Minibinder mutations against an Acidobacteriota four-helix bundle protein

Target, a four-helix bundle protein (or one domain of it) from an Acidobacteriota bacterium: MTPRELKTRTEEFSKAIVAFCAPLLEGVRTRDIARQLLRSGTAVDANYGSAQRGRSHDEFTARLGVVFDESSEAKGWLDLMQRAALIPETDALQSLQRESDELTRIFAVAYRTARAKQATKRAEKGKRRDSSIKQ

Starting binder, an 86-residue minibinder: MSRSLSSRASRERMRRVVRRRARRLRRRYGPNNPAVNLFERIILALVDAGPGDDDHPNSDGDFDADEILALMDIFERYIEDRARRQ

The two are predicted to dock like this:
């Protein structure tokens, strides 16, 4: 999957989260959890967009860590909505649970890969400076 | 860290931003567009639910100014998509 395809997935996820949460934000029993889901779910795309615009690999890696955390948090809120029976089990709820789980898995791998590359770049920069001058 | 909406002045400035965007969207998509009405109602409620109204600071669900701006952008894309579907 290309970075462009992944960006499209996070954009579609954000729109689906907005559509899903909007009516729940008006319900007394659902508004608090819906607010948290809305924040975490939309943060996935916002932070992935920022990661793509980052000017260094260190910034990219840090942003991917946030994307992973936010997608995992969004999954947690969706799972809680189901477990606590706060809303009916609908195709929309199940679809968002599947997509949040898939995005979490994708960003877990992306973050680990970026971390490994970050470590390699730091080791290479450390080695370039070992030139001795006698005397 | 992030721009907080903890002060009355900062919330009032954000409310003006939200209303201005809602007016622009109504000009484009119609004065009684249900999606634009939902946009304005929800976003203003999130701005107003900030820390200053319950006398206790910060819940985990509170949105700062940057988060409100990003959410408005996403909501506008949602409204645009609905308009394309007629």
């Amino acid at each position: 999957m290309t970075p462009r395809e992944l960006k499209t997935r996070t954009e579609e996820f954000s729109k689906a989260i907005v559509a899903f949460c909007a009516p729940l934000l008006e319900g007394v029993r659902t508004r608090d959890i819906a607010r948290q889901l809305l924040r975490s779910g939309t943060a996935v795309d916002a932070n992935y967009g920022s990661a793509q615009r980052g000017r260094s690999h260190d910034e990219f890696t840090a942003r991917l860590g946030v994307v992973f955390d936010e997608s995992s948090e969004a999954k947690g809120w969706l799972d809680l909505m189901q477990r606590a029976a706060l809303i009916p089990e609908t195709d929309a709820l199940q679809s968002l649970q599947r997509e949040s789980d898939e995005l979490t898995r994708i960003f877990a791998v992306a973050y680990r890969t970026a971390r490994a590359k970050q470590a390699t770049k730091r080791a290479e920069k450390g080695k370039r400076r070992d030139s001795s001058i006698k005397q | 860290m992030s721009r907080s909406l903890s002060s009355r002045a900062s919330r009032e400035r954000m409310r003006r931003v939200v209303r201005r965007r809602a007016r622009r969207l109504r000009r484009r998509y119609g004065p009684n567009n249900p999606a634009v009405n939902l946009f304005e109602r929800i976003i203003l409620a999130l701005v107003d639910a900030g820390p200053g109204d319950d006398d206790h600071p910060n819940s985990d669900g509170d949105f700062d100014a940057d988060e409100i701006l990003a959410l408005m952008d996403i909501f506008e894309r949602y409204i645009e998509d609905r308009a394309r579907r007629q």

The site lay on the target's helices. Val18, Ala19, Ala22, Leu25, Leu38 and Thr42 offered a largely nonpolar surface, accompanied by the charged Lys15, Glu26, Arg35, Arg39 and Asp45. The binder met it with helix 2, helix 3 and the loop between them. All structures and outcomes here were computed, and none was measured.

Mutations always refer to the binder. Each trial was built on and compared with the running best, initially the starting design.

Trial 1. p.Leu46Met/p.Asp81Tyr changed a helix 2 leucine that rested on target Arg35 and a helix 3 aspartate that formed a salt bridge with target Lys15. The predicted effect on binding was unfavorable. The variant could not be placed reliably on the target. Tyrosine cannot form that salt bridge, but neither mutation could be blamed individually.

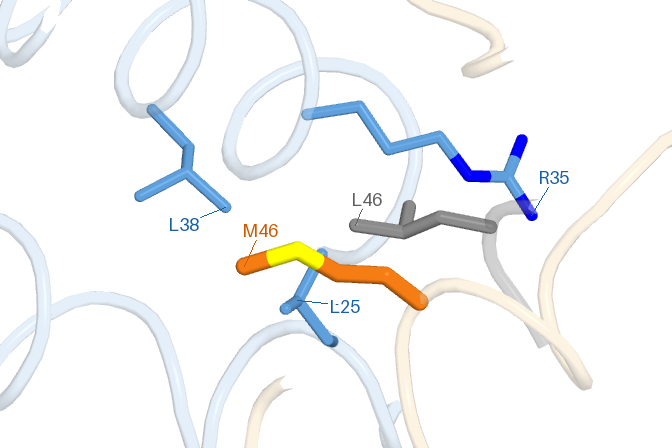
Close-up of p.Leu46Met with target Leu25, Arg35 and Leu38, showing the old side chain in gray, the new one in orange and target residues in blue. Only one of the repeated predictions is pictured each time, with dashes for its possible hydrogen bonds; the description keeps to bonds found in a majority of the models.

Trial 2. p.Arg41His replaced the helix 2 arginine paired with target Glu26. With it applied, contact with the target was expected to weaken. No dependable binding mode emerged. Histidine is shorter and mostly uncharged, so it probably could not sustain the pairing.

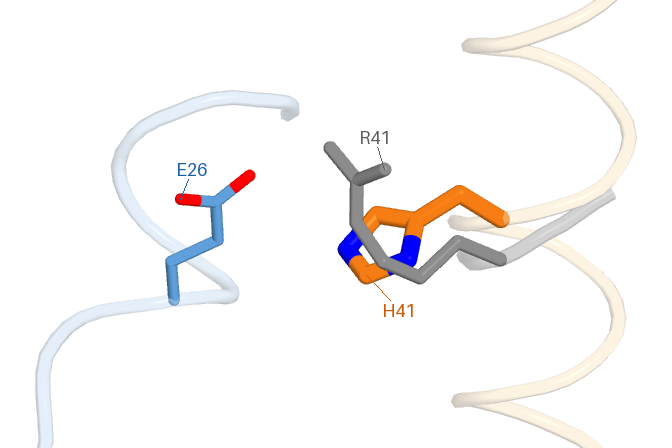
Close-up of p.Arg41His with target Glu26.

Trial 3. p.Glu67Arg reversed the charge of a helix 3 glutamate that lay against target Arg39 and formed a salt bridge with it. The change decreased the binder's predicted affinity. The arrangement of the complex became uncertain, plausibly because an attraction had given way to two facing positive charges.

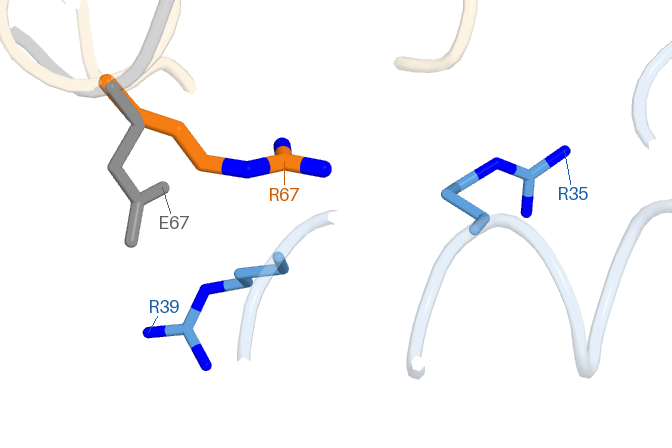
Close-up of p.Glu67Arg with target Arg35 and Arg39, the variant laid onto the earlier design's pose.

Trial 4. p.Glu67Asp shortened the same partner of target Arg39 by one carbon while keeping its charge. Modelled affinity fell relative to the running best. This variant also lacked a reliable pose, suggesting that the position needed glutamate's reach as well as its charge.

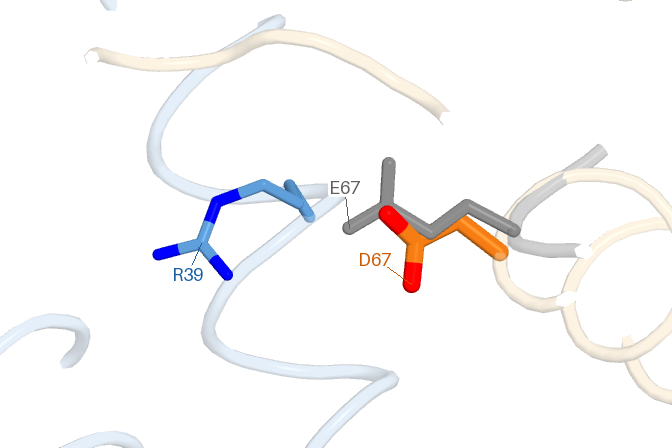
Close-up of p.Glu67Asp with target Arg39.

Trial 5. p.Ile74Ala trimmed a helix 3 isoleucine that touched target Ser14, Lys15, Val18 and Thr42. Following the mutation, the complex was predicted to be more stable, and the variant became the running best. Ala74 retained only the Thr42 contact. Isoleucine may have been too bulky here, touching many neighbors while holding the helices apart.

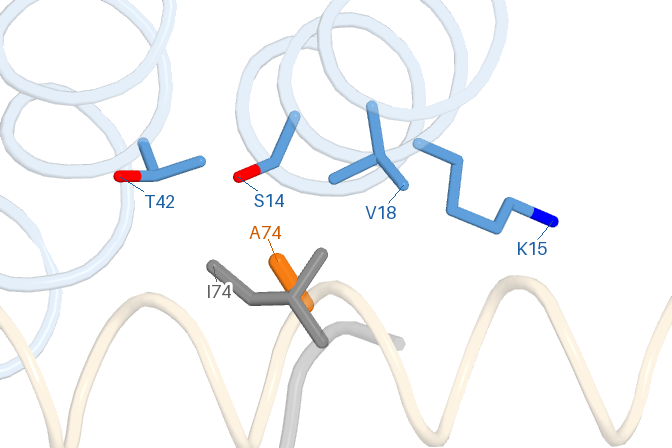
Close-up of p.Ile74Ala with target Ser14, Lys15, Val18 and Thr42.

Trial 6. p.Arg41Val put a short, branched side chain in place of the arginine that bridged to target Glu26. Relative to the running best, computed binding deteriorated sharply. The binder had no trustworthy placement. Like histidine, valine probably failed to deliver a positive charge to the glutamate.

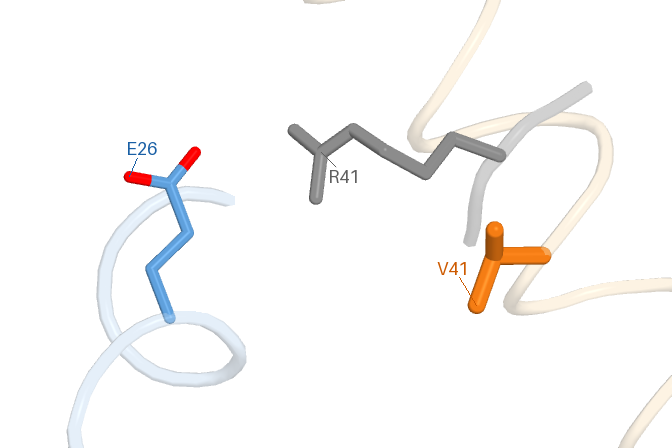
Close-up of p.Arg41Val with target Glu26.

Trial 7. p.Leu46Val/p.Glu67Tyr altered the leucine lying on target Arg35 and the glutamate paired with target Arg39. The computed call on binding was strongly unfavorable. No clear pose was found. Losing the Arg39 salt bridge would fit the earlier results at position 67, though the shorter Val46 may also have contributed.

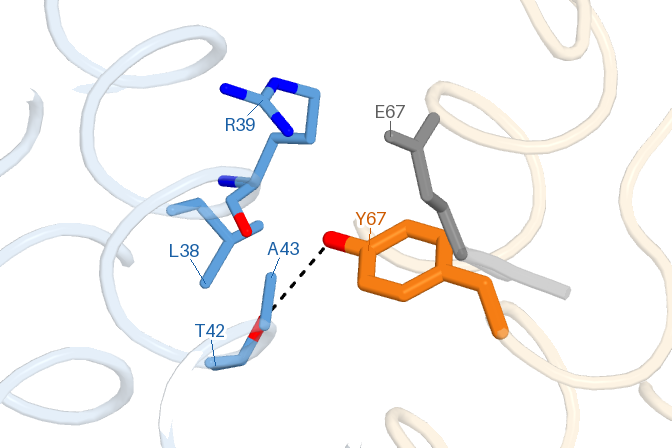
Close-up of p.Glu67Tyr with target Leu38, Arg39, Thr42 and Ala43.

Trial 8. p.Ala74Glu introduced an acid where alanine touched target Thr42. Contact with the target was expected to weaken greatly. The model no longer settled on a binding mode. Glutamate likely crowded a tight space and brought a negative charge near target Val18 and Asp45.

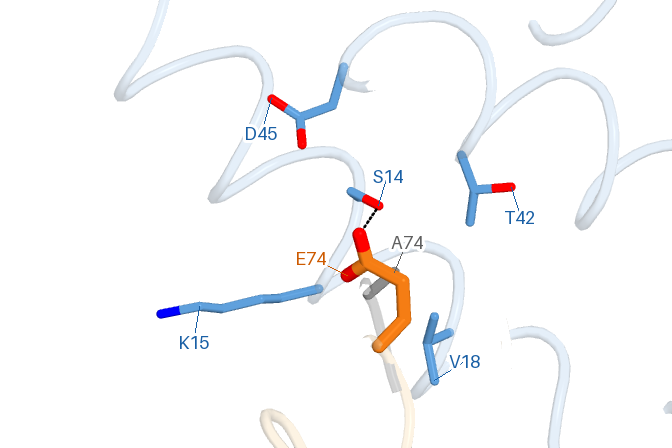
Close-up of p.Ala74Glu with target Ser14, Lys15, Val18, Thr42 and Asp45.

Trial 9. p.Gly61Tyr added an aromatic ring to a loop position that only grazed target Gln36 and Arg39. The change lowered predicted affinity. Tyr61 did pack against both residues, so the contacts did not explain the result. The loop may have needed backbone angles that glycine adopts most easily.

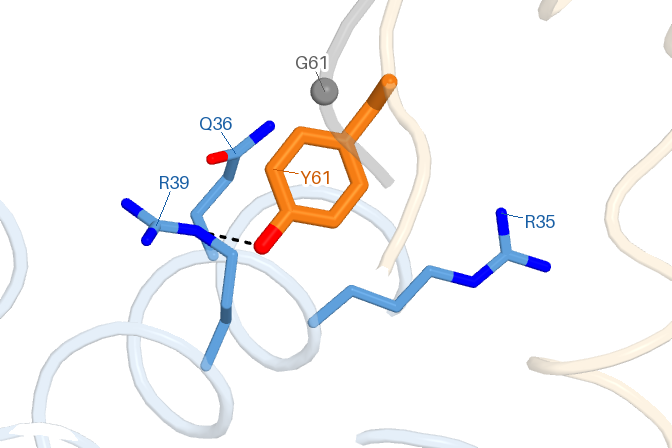
Close-up of p.Gly61Tyr with target Arg35, Gln36 and Arg39.

Trial 10. p.Gly61Val placed a smaller, branched group at the same glycine, on the fringe of target Gln36 and Arg39. For this variant, computed affinity dropped below the running best. Its placement was uncertain. Valine restricts the backbone, which again suggested that the loop relied on glycine's freedom.

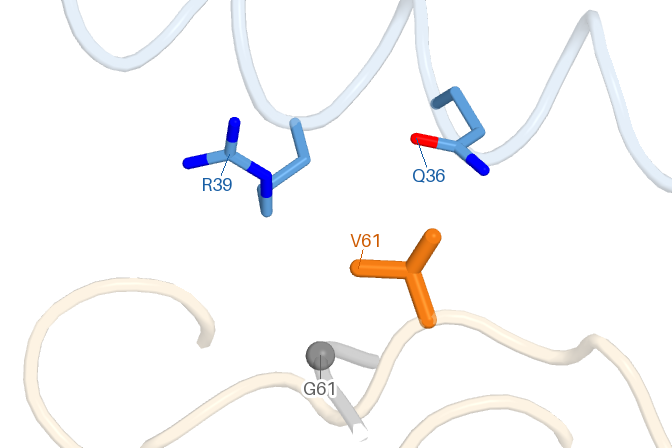
Close-up of p.Gly61Val with target Gln36 and Arg39.

Trial 11. p.Leu38Ile swapped isomers at a helix 2 position that, in the running best, just brushed target Ala22 and Glu26. The resulting complex was predicted to be less stable. No reliable pose remained, which such light contacts did little to explain. Branching closer to the backbone may have disturbed the binder's own helix.

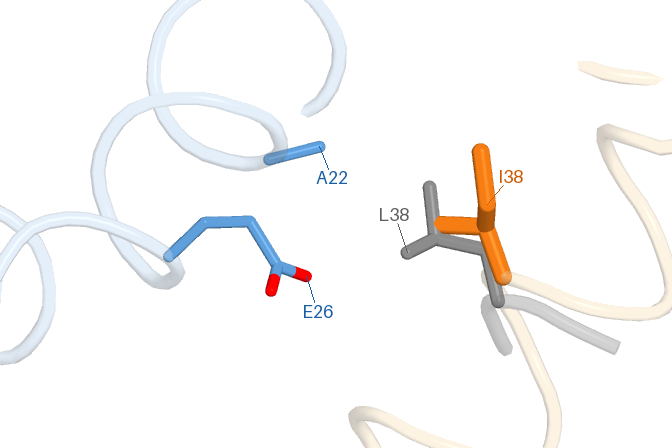
Close-up of p.Leu38Ile with target Ala22 and Glu26.

Trial 12. p.Phe75Leu exchanged the helix 3 ring resting on target Val18 for a smaller aliphatic group. Against the running best, modelled binding deteriorated severely. The binder could not be docked with confidence. Leucine is also hydrophobic, so the ring's size and flat shape probably mattered.

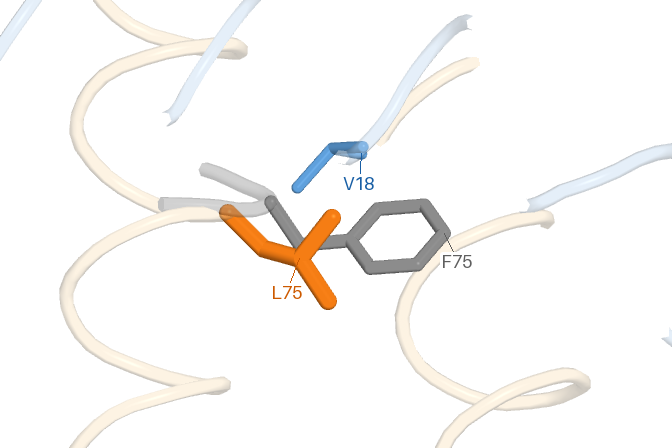
Close-up of p.Phe75Leu with target Val18.

Trial 13. p.Ala74Asn gave the alanine beside target Thr42 a neutral amide. The predicted effect on binding was highly unfavorable. The geometry of the complex was left unresolved. Together with isoleucine and glutamate, this suggested a space best suited to a very small residue, with polar groups especially costly.

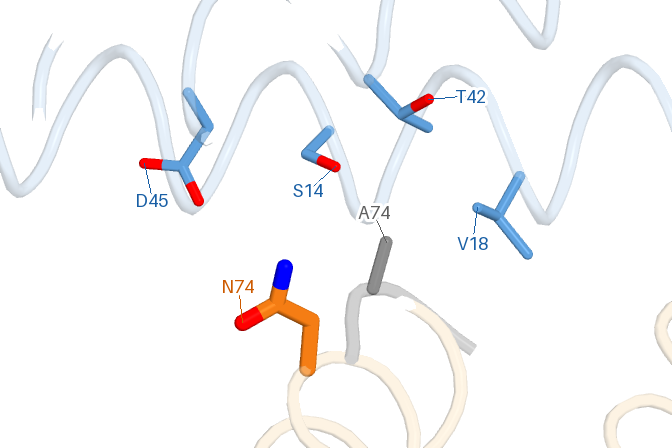
Close-up of p.Ala74Asn with target Ser14, Val18, Thr42 and Asp45.

Trial 14. p.Asp81Lys reversed the charge of the aspartate paired with target Lys15. With it applied, contact with the target was expected to become much weaker. No convincing pose was obtained. Lysine probably repelled Lys15, and the nearby target Glu12 apparently did not compensate.

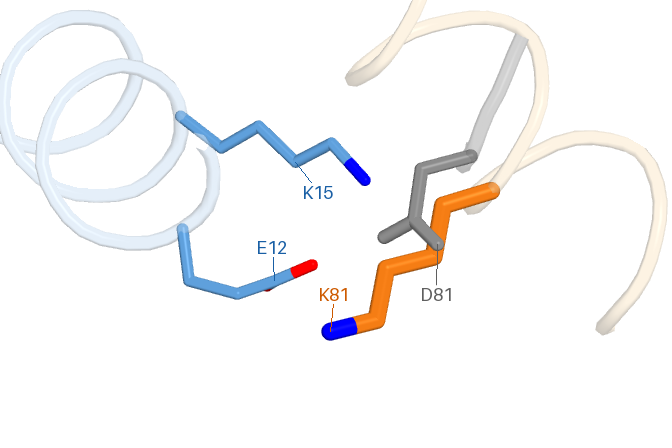
Close-up of p.Asp81Lys with target Glu12 and Lys15.

Trial 15. p.Phe63Tyr/p.Asp81His added a hydroxyl to the loop ring lying on target Arg39 and replaced the acid facing target Lys15. Together they greatly decreased predicted affinity. The binder's position became unreliable. Loss of the Lys15 salt bridge would fit the other results at position 81, but the hydroxyl's effect could not be separated.

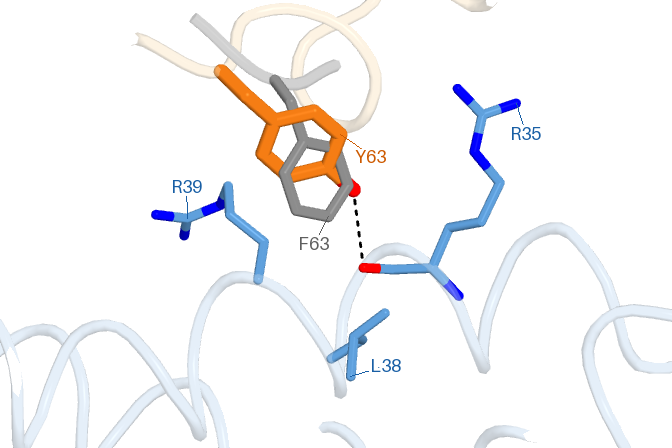
Close-up of p.Phe63Tyr with target Arg35, Leu38 and Arg39.

Trial 16. p.Arg77His changed a helix 3 arginine that leaned on target Lys15 and formed a salt bridge with target Asp45. Predicted affinity fell relative to the running best. His77 still touched Lys15 but lost the bridge. Keeping a bulky group there without a compensating charge pair may have been the cost.

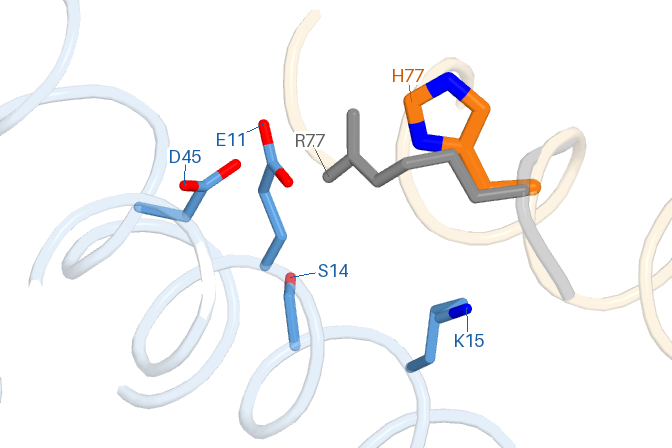
Close-up of p.Arg77His with target Glu11, Ser14, Lys15 and Asp45.

Trial 17. p.Glu67Gln/p.Tyr78Glu neutralized the partner of target Arg39 and put an acid in place of the helix 3 tyrosine covering target Val18 and Ala19. The modelled complex was less stable afterwards. It had no well-defined pose. Either the lost salt bridge or a charge over nonpolar surface could have been responsible.

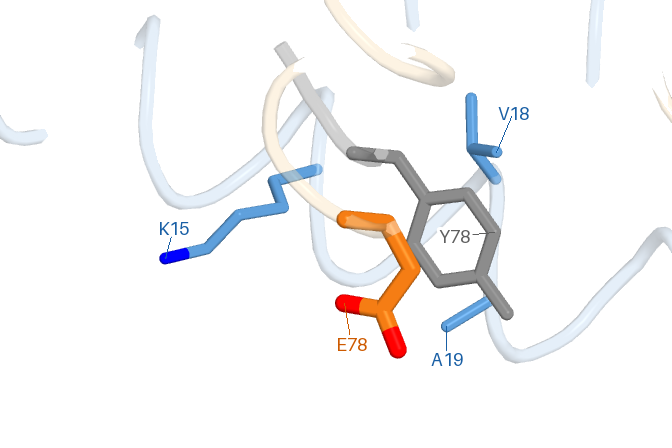
Close-up of p.Tyr78Glu with target Lys15, Val18 and Ala19.

Trial 18. p.Leu71Val shortened a helix 3 leucine that sat against target Leu38. Relative to the running best, predicted binding improved greatly, and the mutation was carried forward. Val71 kept that contact and added target Thr42. Binder Phe63 also gained contact with target Arg35, binder Ala70 with target Thr42, and binder Ala74 with target Ser14. These scattered gains suggested that the smaller side chain let the binder seat more closely.

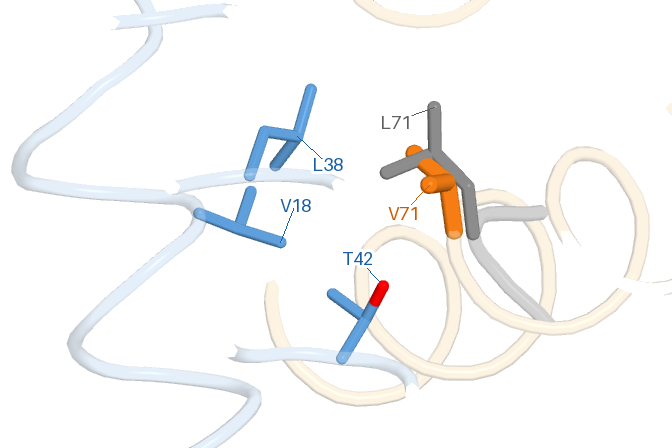
Close-up of p.Leu71Val with target Val18, Leu38 and Thr42.

Trial 19. p.Arg77Gly/p.Tyr78Leu removed the side chain that touched target Lys15 and bridged to target Asp45, and replaced the ring over target Val18 and Ala19. The computed call on binding was favorable, and both mutations were kept. Gly77 only skimmed Lys15, while Leu78 packed against Lys15 and Ala19. Reduced bulk may have outweighed the lost salt bridge, although neither mutation could be credited alone.

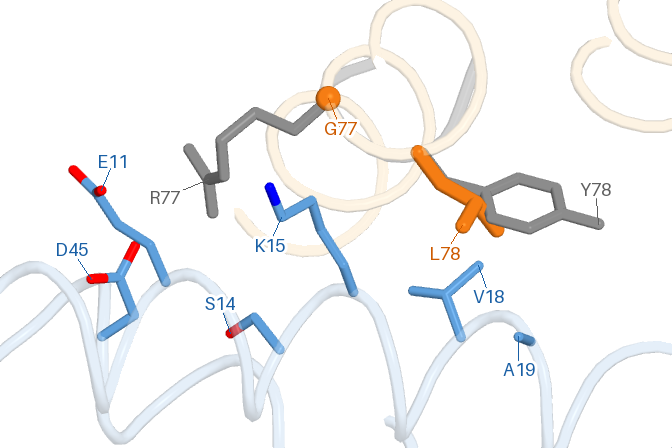
Close-up of p.Arg77Gly/p.Tyr78Leu with target Glu11, Ser14, Lys15, Val18, Ala19 and Asp45.

The overall best design carried p.Leu71Val/p.Ile74Ala/p.Arg77Gly/p.Tyr78Leu. It was predicted to bind far better than the start, with a confidently modelled interface.

Final binder: MSRSLSSRASRERMRRVVRRRARRLRRRYGPNNPAVNLFERIILALVDAGPGDDDHPNSDGDFDADEILAVMDAFEGLIEDRARRQ

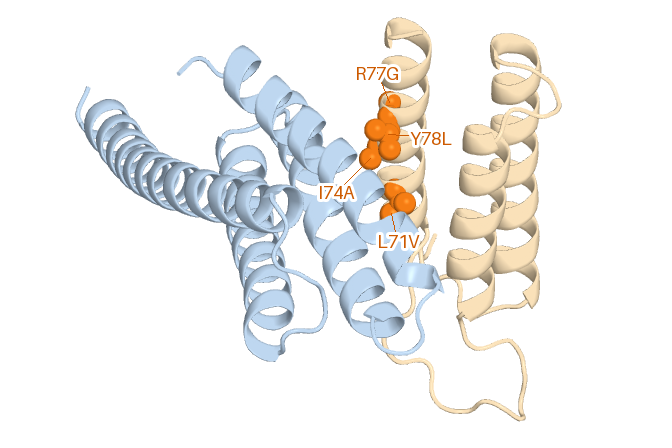
The whole final complex, with the target in pale blue, the binder in pale orange and the side chains that differ from the start as orange spheres.

For this target, the predictions favored a compact helix 3 face, and every retained mutation made a side chain smaller. Binder Val71 fitted against target Leu38 and Thr42, Ala74 against target Ser14, and Leu78, introduced together with Gly77, against target Lys15 and Ala19. Shrinking did not help everywhere, since binder position 75 preferred phenylalanine to leucine over target Val18.

The predictions also favored keeping three salt bridges: binder Arg41 to target Glu26, binder Glu67 to target Arg39, and binder Asp81 to target Lys15, the last despite the like charge of nearby target Glu12. The bridge to target Asp45 was dispensable, at least with Leu78 present. In the loop, binder Gly61 made a backbone hydrogen bond to target Arg39, and Phe63 lay on target Arg35 and Arg39. On helix 2, binder Ile42 covered target Ala22 and Leu25, and Leu46 covered target Arg35 and Leu38, though positions 42, 46 and 63 were never varied alone.

On the binder, the predictions argued against bulky or polar residues at position 74, replacing Gly61, isoleucine at position 38, and shortening, neutralizing or reversing the partners in the three retained salt bridges.